# Comparing antibody variants against a DUF806 family protein

The target is a DUF806 family protein: MIDVQEDLFDRLYFFAQDELGFDTYDSLPRDGTKYPFVEIAETDLVSADLKNAYSGAITQTINVWGDQDMRFLIGKMMNQLCVNRINSDHYTFNLKNIQKRILLDSSVPNTRLFHGILTLEFNYTKGRI

The starting antibody Fv, with heavy (HC) and light (LC) chains each numbered sequentially: VH: QVQLVQSGAEVKKPGASVKVSCKASGYTFTDYFINWMRQAPGQGLEWMGWINPALGLTKYADKFQGRVTFTLDTSISTAYMELSRLRSDDTAVYYCARSLYANSPFDYWGQGTLVTVSS VL: DVVMTQSPLSLPVTLGQPASISCRSSQSLLSRFGITLLHWYLQKPGQSPQLLIYKVSNRASGVPDRFSGSGSGTDFTLKISRVEAEDVGVYYCMQQLDQISTFGQGTKLEIK

Folding the sequences together gives this model.
């Protein structure tokens, strides 16, 4: 049985990379990586039903990075990442809350970057298996 | 009545560029990727890449990276493929086709555009 | 790069007889997410390609049930249970692993 955090991470990674066609990473990539790109970041278990091991609430943070010309583009990418329902063999995830932020990032010297931070909260229940 | 209609045949000299258009109708243009393929005379199909019309994002096959550019005019539901520094082995029929996702099959194809590169 | 190899490249068939086309990939097409993105297209003489089968075994809309697809991993097969005159053309398999699409060389089906 796959862990619920692993399952959500894998499904969102697949959605971003293979369906939406985004350059997608599981950790911040090396310098010189072309913008825009998506990082599937932290997966946090918010609550688990103590009486039902297959249900609870879980969040996924997704980072979308763009250069100085891409503020609107990364906003559109974040909107496409807001998937309402994910079905896997093990779990069903239903989107319950969305938090979106776009920040100016200056951590790279002499470089102006836009950092989109998307936090998706899902309720999950048992899937087919 | 989904339809992809491509521009007419072109004859080009080596070193020139060609721009092929693909006009979509019968569906919401920005809901589907546009893929580009080519087929040299008597040869099989070769995928060149895709463009996401909602975002303008592109993926190019490695063989064409640096020579091909996909662009859009969403106001007329049209995608473009431009191939530069043409060689005689770029002579082919060029096709556009749509797919729902980057990893979806190509359900509707344009009629093809013959590009002939000769001196 | 994934290489797709079809066999046979030329397939003469008597009307009403079955036909079988093989497609083999240089690496497994089963993604870590449990999905196999292998499709089949038919290009009839003088026409653009048309989708026949998607995701190994699913028939596209309007495709007769005499067409079937099967396979897993690296080996895939398109079968036609009874060949009709309208089935003449070139058949291509295609894979879409990692956002990259790659076609096989094509199999030309002819009526003999």
């Amino acid at each position: 049985m796959i862990d619920v955090q692993e399952d959500l991470f894998d499904r969102l990674y697949f959605f971003a990379q293979d369906e939406l066609g985004f350059d997608t990473y599981d950790s911040l990539p090396r310098d010189g990586t072309k913008y825009p790109f998506v990082e599937i970041a932290e997966t946090d278990l918010v609550s688990a039903d103590l009486k039902n091991a297959y249900s609870g609430a879980i969040t996924q943070t997704i980072n979308v990075w763009g250069d100085q010309d891409m503020r609107f583009l990364i906003g559109k990418m974040m909107n496409q990442l807001c998937v309402n329902r994910i079905n896997s063999d093990h779990y069903t995830f239903n989107l319950k809350n969305i938090q979106k932020r776009i920040l100016l990032d200056s951590s790279v010297p002499n470089t102006r970057l836009f950092h989109g931070i998307l936090t998706l909260e899902f309720n999950y229940t048992k899937g087919r298996i | 009545q989904v339809q992809l209609v491509q521009s007419g045949a072109e004859v080009k000299k080596p070193g020139a560029s060609v721009k092929v258009s693909c006009k979509a109708s019968g569906y919401t243009f920005t809901d589907y990727f546009i893929n580009w393929m080519r087929q040299a005379p008597g040869q099989g199909l070769e995928w060149m890449g895709w463009i996401n019309p909602a975002l303008g994002l592109t993926k190019y096959a490695d063989k064409f990276q640096g020579r091909v550019t996909f662009t859009l005019d969403t106001s007329i539901s049209t995608a473009y493929m431009e191939l530069s520094r043409l060689r005689s082995d770029d002579t082919a029929v060029y096709y556009c086709a749509r797919s729902l996702y980057a990893n979806s099959p190509f359900d509707y194809w344009g009629q093809g555009t013959l590009v002939t590169v000769s001196s | 790069d994934v290489v797709m190899t079809q066999s046979p490249l030329s397939l003469p068939v008597t009307l009403g007889q079955p036909a079988s086309i093989s497609c083999r990939s240089s690496q497994s097409l089963l993604s870590r997410f449990g999905i196999t993105l292998l499709h089949w297209y038919l290009q009839k003489p003088g026409q653009s390609p048309q989708l026949l089968i998607y995701k190994v075994s699913n028939r596209a809309s309007g495709v007769p049930d005499r067409f079937s697809g099967s396979g897993s991993g690296t080996d895939f097969t398109l079968k036609i249970s009874r060949v009709e005159a309208e089935d003449v053309g070139v058949y291509y398999c295609m894979q879409q692993l990692d956002q990259i699409s790659t076609f096989g060389q094509g199999t030309k089906l002819e009526i003999k």

All structures and outcomes here are computed predictions of binding, with nothing measured in the laboratory.

## 1. HC F33->T + HC N52->G + HC N103->Y

What happens when all three heavy-chain CDR loops change at once? The mutant comes out far behind in the prediction, so the starting design remains our reference, the best so far.

In that reference, HC F33 rests against target L20, HC N52 grazes target L20 and Q80, and HC N103 hydrogen-bonds with target D18. The mutant cannot be placed reliably on the target, so its contacts are unknown, and no single substitution can be blamed.

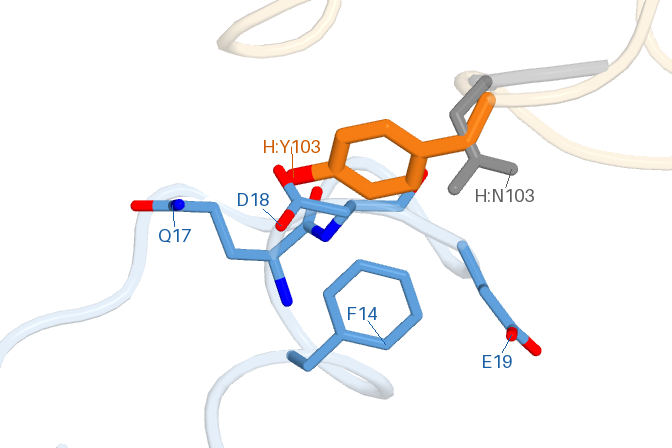
HC N103->Y, overlaid on the earlier pose near target F14, Q17, D18 and E19, with the old side chain gray, the new one orange and target residues blue. Only one of the repeated predictions is pictured each time, with dashes for its possible hydrogen bonds; the text goes by what most predictions agree on, which may be fewer bonds.

## 2. HC L55->I

Does moving a methyl branch in CDR-H2 matter? It is predicted to boost binding, and this mutant becomes the reference.

Leucine lies against target F22, L73, K76 and Q80, and isoleucine keeps all but L73. Nearby, HC N52 gains a hydrogen bond to target Q80, while HC N103 loses one to the backbone of target D18. Branching closer to the backbone may seat the loop more favorably.

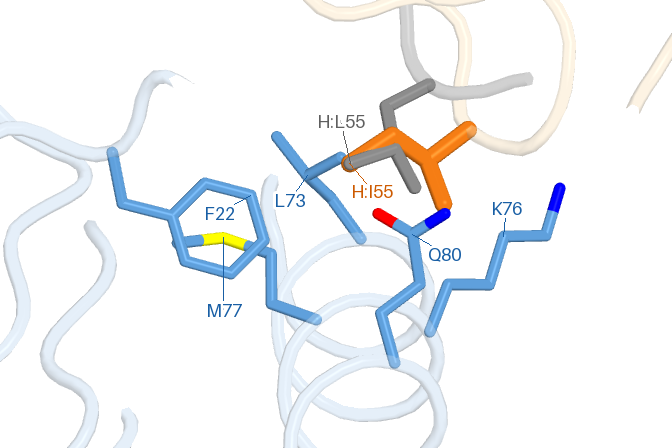
HC L55->I among target F22, L73, K76, M77 and Q80.

## 3. HC A54->H + HC K59->Y + LC Q99->T

How do two new rings in CDR-H2 fare alongside a shorter side chain in CDR-L3? Predicted affinity falls sharply, and none of the substitutions is kept.

HC H54 presses on target Q80, which alanine only brushed, while HC Y59 loses lysine's faint contact with target D23. LC Q99 had hydrogen-bonded to the target backbone at Q17, G21 and F22; threonine instead leans on target D18. Losing those bonds is a plausible cause, though the three changes are not separated.

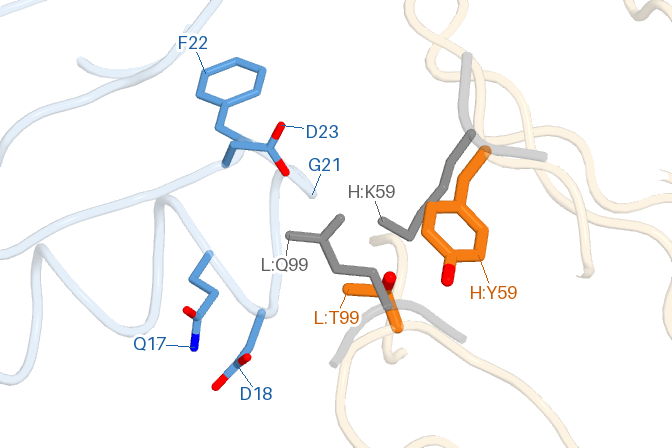
LC Q99->T + HC K59->Y with target Q17, D18, G21, F22 and D23.

## 4. LC R32->S

What if a long arginine in CDR-L1 becomes serine? The result is a poorer predicted binder, so arginine stays.

In the reference, LC R32 lies against target Y13, whereas serine makes no lasting contact. HC N103 regains its bond to the backbone of target D18, apparently without making up the difference. Serine probably lacks the reach to cover the tyrosine ring.

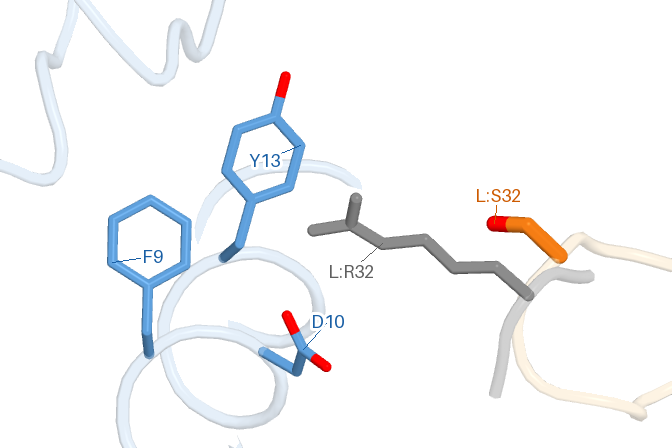
LC R32->S beside target F9, D10 and Y13.

## 5. HC A102->K

How does CDR-H3 respond to lysine in place of alanine? The substitution is predicted to destabilize the complex severely and is dropped.

HC A102 forms a backbone-to-backbone hydrogen bond with target E19, and the mutant yields no trustworthy bound structure for comparison. Such a close approach of main chains may leave little room for a long side chain, even a positive one near acidic residues.

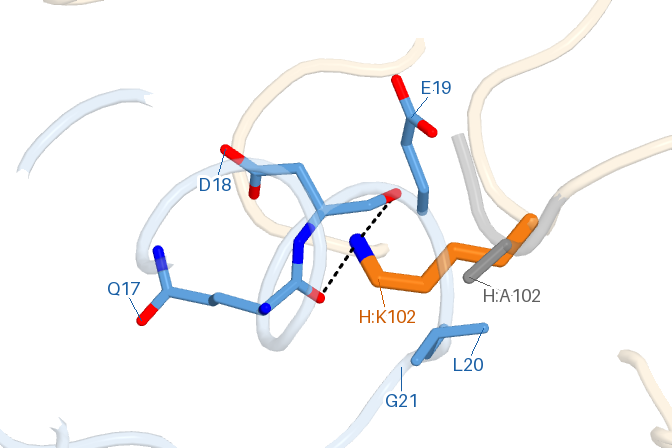
HC A102->K along target Q17, D18, E19, L20 and G21.

## 6. LC L37->Y

What does exchanging leucine for tyrosine do in CDR-L1? Predicted affinity rises, and LC Y37 joins HC I55 in the new reference.

Leucine has no consistent contact with the target. Tyrosine both touches target D18 and hydrogen-bonds to it. The likely advantage is a longer side chain ending in a hydroxyl, a good partner for aspartate.

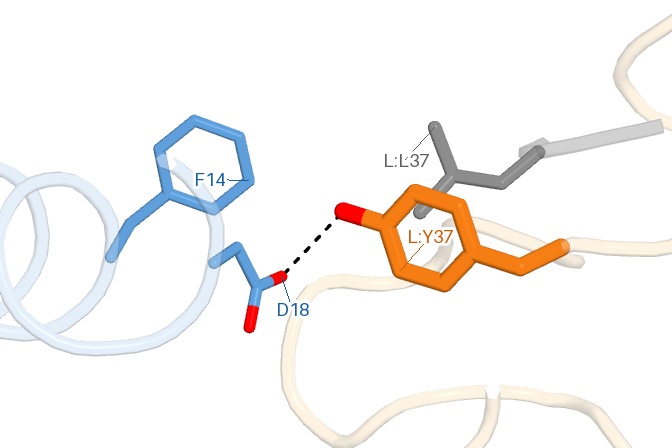
LC L37->Y near target F14 and D18.

## 7. LC F33->L

Staying in CDR-L1, what follows when phenylalanine becomes leucine? This is predicted to diminish binding greatly, and the reference stands.

The phenyl ring lies across target D10, Y13 and F14. Leucine holds on to F14 and picks up target R11, but loses D10 and Y13. Hydrophobicity alone seems insufficient on this helix, where a broad, flat ring can span more surface.

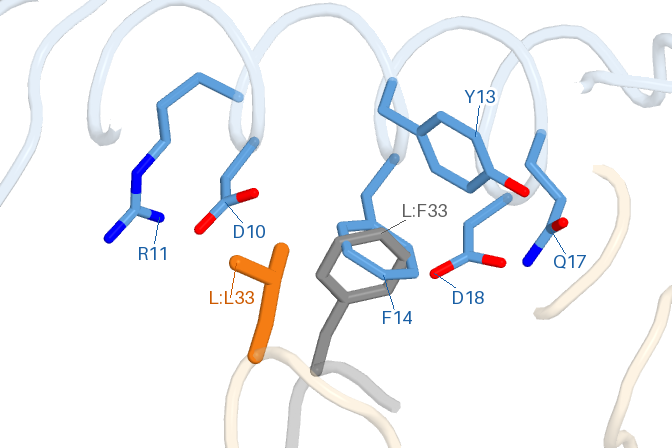
LC F33->L facing target D10, R11, Y13 and F14.

## 8. LC F33->I

And isoleucine at the same position? It comes out behind the reference in the prediction, though less heavily than leucine, and is set aside.

Isoleucine also trades target D10 and Y13 for R11 while keeping F14. Its neighbors are affected too: LC I35 leaves target F14, and LC Y37 leaves target D18. A salt bridge from LC R32 to target D10 and a bond from HC N103 to the backbone of target D18 appear, but do not seem to compensate.

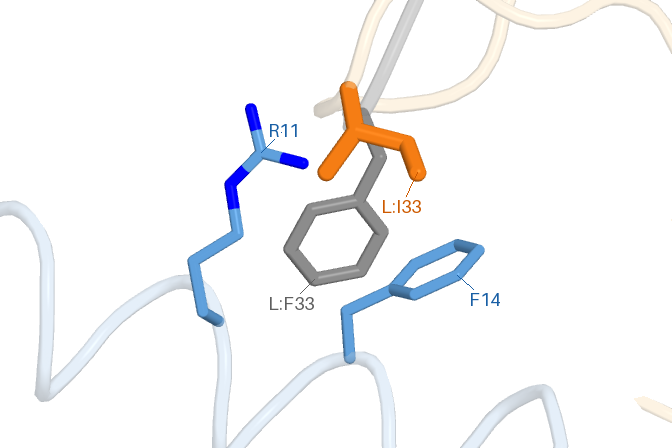
LC F33->I with target R11 and F14, the old binder overlaid on the new pose.

## 9. LC F33->W

What about tryptophan there? Predicted binding is essentially unchanged, and the reference keeps phenylalanine.

The indole covers target Y13 and F14 but gives up D10. Set beside leucine and isoleucine, this suggests that aromatic contact with both target rings matters more than touching D10.

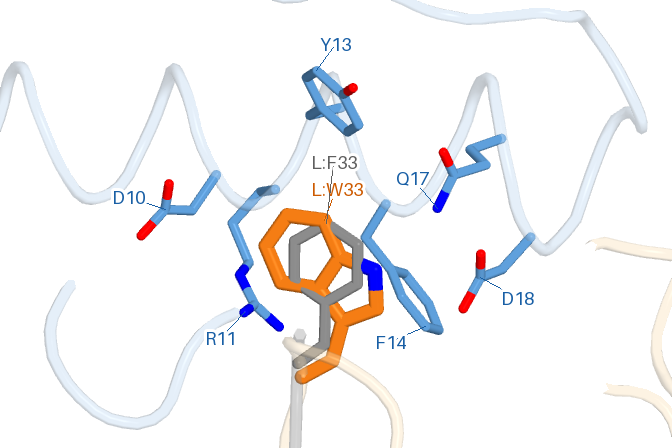
LC F33->W alongside target D10, R11, Y13 and F14.

## 10. HC A102->S

What does adding a hydroxyl to the CDR-H3 alanine do? Predicted affinity falls, so alanine is retained.

Serine preserves the main-chain bond with target E19 and adds hydrogen bonds to the target backbone at D18 and G21. These contacts do not explain the decline. Possibly the cost of stripping water from the hydroxyl exceeds what its new bonds repay.

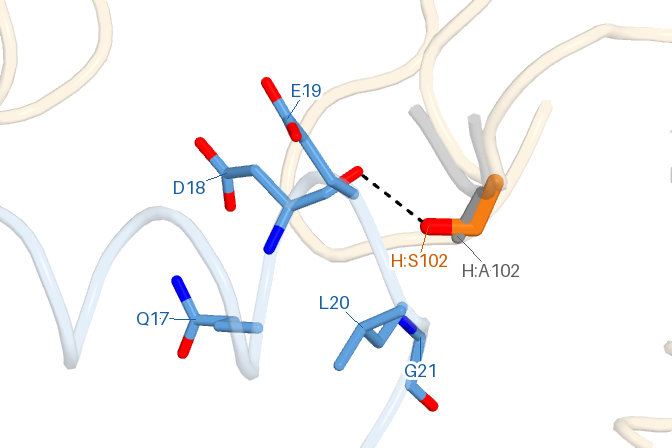
HC A102->S next to target D18, E19, L20 and G21.

## 11. HC N52->S + HC I55->F + LC R32->T

Suppose CDR-H2 takes a serine and a phenylalanine while CDR-L1 takes a threonine: which way does the prediction move? The mutant comes out behind, leaving the reference in place.

HC S52 lacks asparagine's hydrogen bond to target Q80, and LC T32 lacks arginine's contact with target Y13. HC F55 adds target L73 and M77 to isoleucine's partners. Meanwhile, HC F33 shifts from target L20 to G21, and the backbones of HC A54 and HC A102 gain bonds to target K76 and D18, respectively. This mutant alone cannot tell us which substitution is responsible.

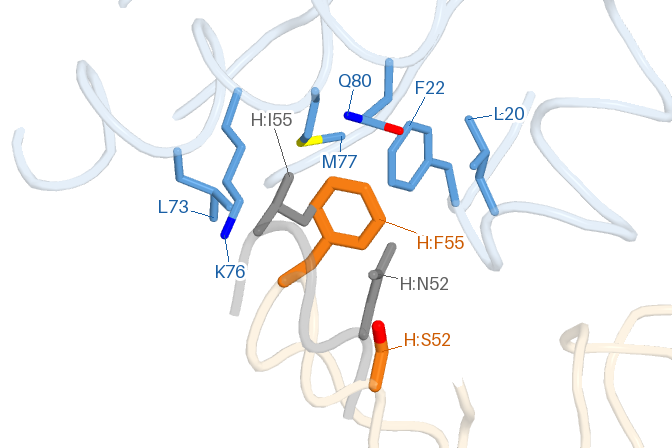
HC I55->F + HC N52->S amid target L20, F22, L73, K76, M77 and Q80.

## 12. HC I55->F

How does that CDR-H2 phenylalanine do alone? It is predicted to destabilize the complex, so isoleucine stays.

The ring again adds target L73 and M77 to F22, K76 and Q80. HC F33 gains contact with target G21, and the HC A54 backbone bonds to target K76. However, HC N52 switches its hydrogen bond from target Q80 to the backbone of target L20, and LC R32 loses target Y13. The bulkier residue may enlarge its own footprint at the expense of the fit elsewhere.

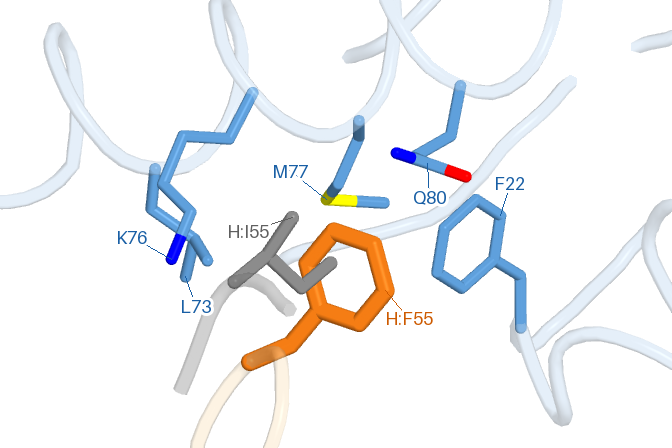
HC I55->F with target F22, L73, K76, M77 and Q80.

## 13. HC Y101->N

Does it matter whether CDR-H3 carries tyrosine or asparagine here? Asparagine makes a poorer predicted binder and is not carried forward.

Both residues sit against target E19, so the contacts offer no clear reason. Tyrosine may simply present more surface to the same partner.

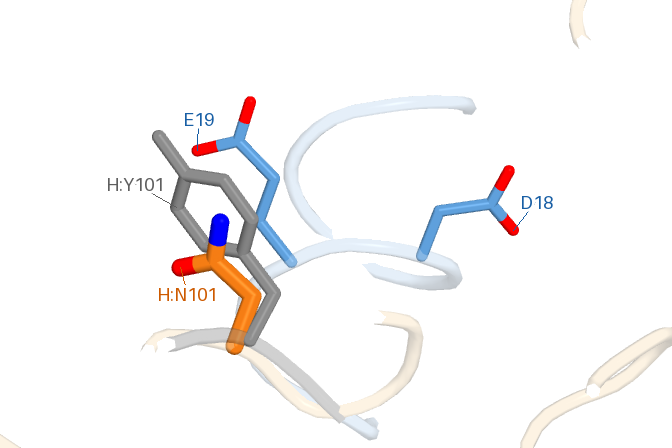
HC Y101->N beside target D18 and E19.

## 14. HC F33->R + HC I55->Y + LC F33->Y

What comes of an arginine in CDR-H1 together with tyrosines in CDR-H2 and CDR-L1? Predicted affinity falls steeply, and the reference holds.

Beforehand, HC F33 meets target L20, HC I55 meets target F22, K76 and Q80, and LC F33 meets target D10, Y13 and F14. The mutant's placement is too uncertain to read. Adding charge or hydroxyls at three packing sites may be costly, but their separate effects are unknown.

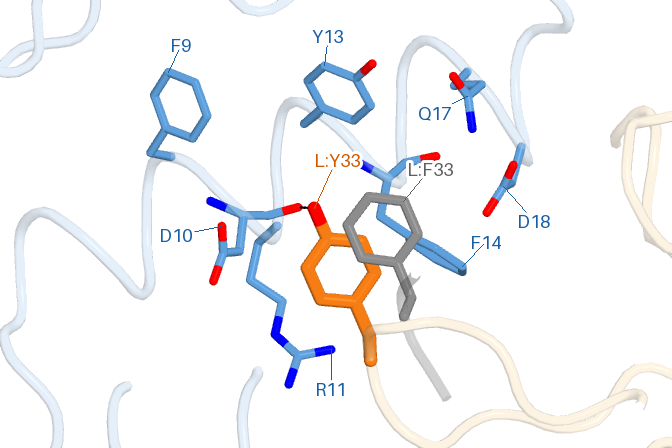
LC F33->Y near target D10, Y13, F14 and Q17.

## 15. HC N103->S

What if the CDR-H3 asparagine is shortened to serine? The two designs come out about level in the prediction, and asparagine remains.

Serine loses the side-chain hydrogen bond to target D18 but keeps the packing and the main-chain bond, and HC A102 gains its own main-chain bond to that residue. Backbone pairing thus appears more important here than the amide.

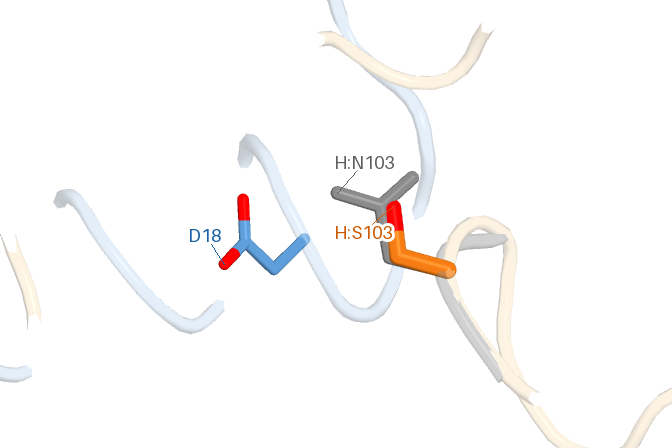
HC N103->S with target D18.

## 16. HC N52->Q + HC P53->V + HC P105->E

What results from lengthening the CDR-H2 asparagine and replacing a proline in both CDR-H2 and CDR-H3? The combination is predicted to stabilize the complex and becomes the reference.

HC Q52 keeps the hydrogen bond to target Q80 and adds one to the backbone of target L20. HC A102 also gains a main-chain bond with target D18. HC positions 53 and 105 make no persistent target contact before or after. Glutamine's reach is an attractive explanation, but removing prolines could reshape the loops, so the credit belongs to the set.

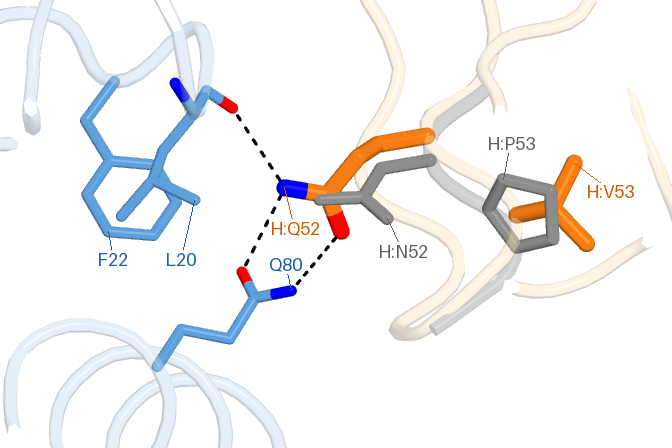
HC N52->Q + HC P53->V near target L20, F22 and Q80.

## What does this target want from a binder?

Mutant 16 ranks highest overall and is a far better predicted binder than the starting design. It carries HC N52->Q + HC P53->V + HC L55->I + HC P105->E + LC L37->Y.

Its sequence is: VH: QVQLVQSGAEVKKPGASVKVSCKASGYTFTDYFINWMRQAPGQGLEWMGWIQVAIGLTKYADKFQGRVTFTLDTSISTAYMELSRLRSDDTAVYYCARSLYANSEFDYWGQGTLVTVSS VL: DVVMTQSPLSLPVTLGQPASISCRSSQSLLSRFGITYLHWYLQKPGQSPQLLIYKVSNRASGVPDRFSGSGSGTDFTLKISRVEAEDVGVYYCMQQLDQISTFGQGTKLEIK

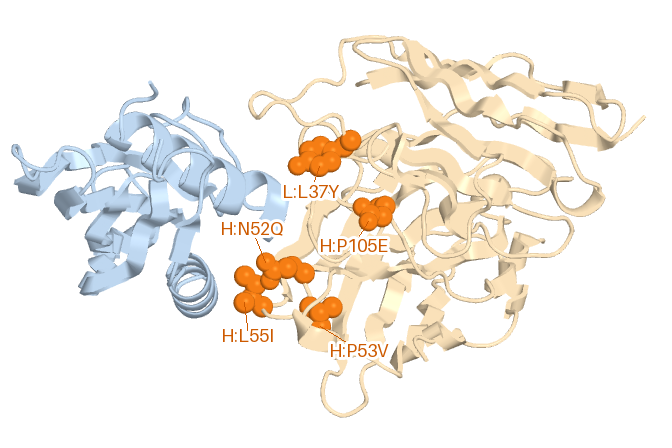
The whole final complex, with the target pale blue, the binder pale orange and side chains that differ from the start as orange spheres.

On the light chain, the predictions favor phenylalanine or tryptophan at LC 33 over target Y13 and F14, flanked by LC R32 and LC I35. They also favor hydrogen-bonding side chains with reach: LC Y37 for target D18 and, less certainly, LC Q99 for the target backbone at Q17 and F22.

In CDR-H3, they favor main-chain pairing with target D18 and E19, with tyrosine at HC 101, a small nonpolar alanine at HC 102, and asparagine or serine at HC 103. In CDR-H2, isoleucine at HC 55 suits the patch formed by target F22, L73, K76, M77 and Q80, while HC Q52, tested only with HC V53 and HC E105, links target L20 and Q80. The modelled interface is completed by HC F33 on target L20, HC W50 on target G21, HC L57 on target F22 and P36, and a salt bridge from HC K59 to target D23.

The predictions disfavor leucine or isoleucine at LC 33, serine at LC 32, phenylalanine at HC 55, asparagine at HC 101, and lysine or serine at HC 102. As HC F55 and HC S102 illustrate, a side chain can make additional contacts and still give a poorer predicted binder.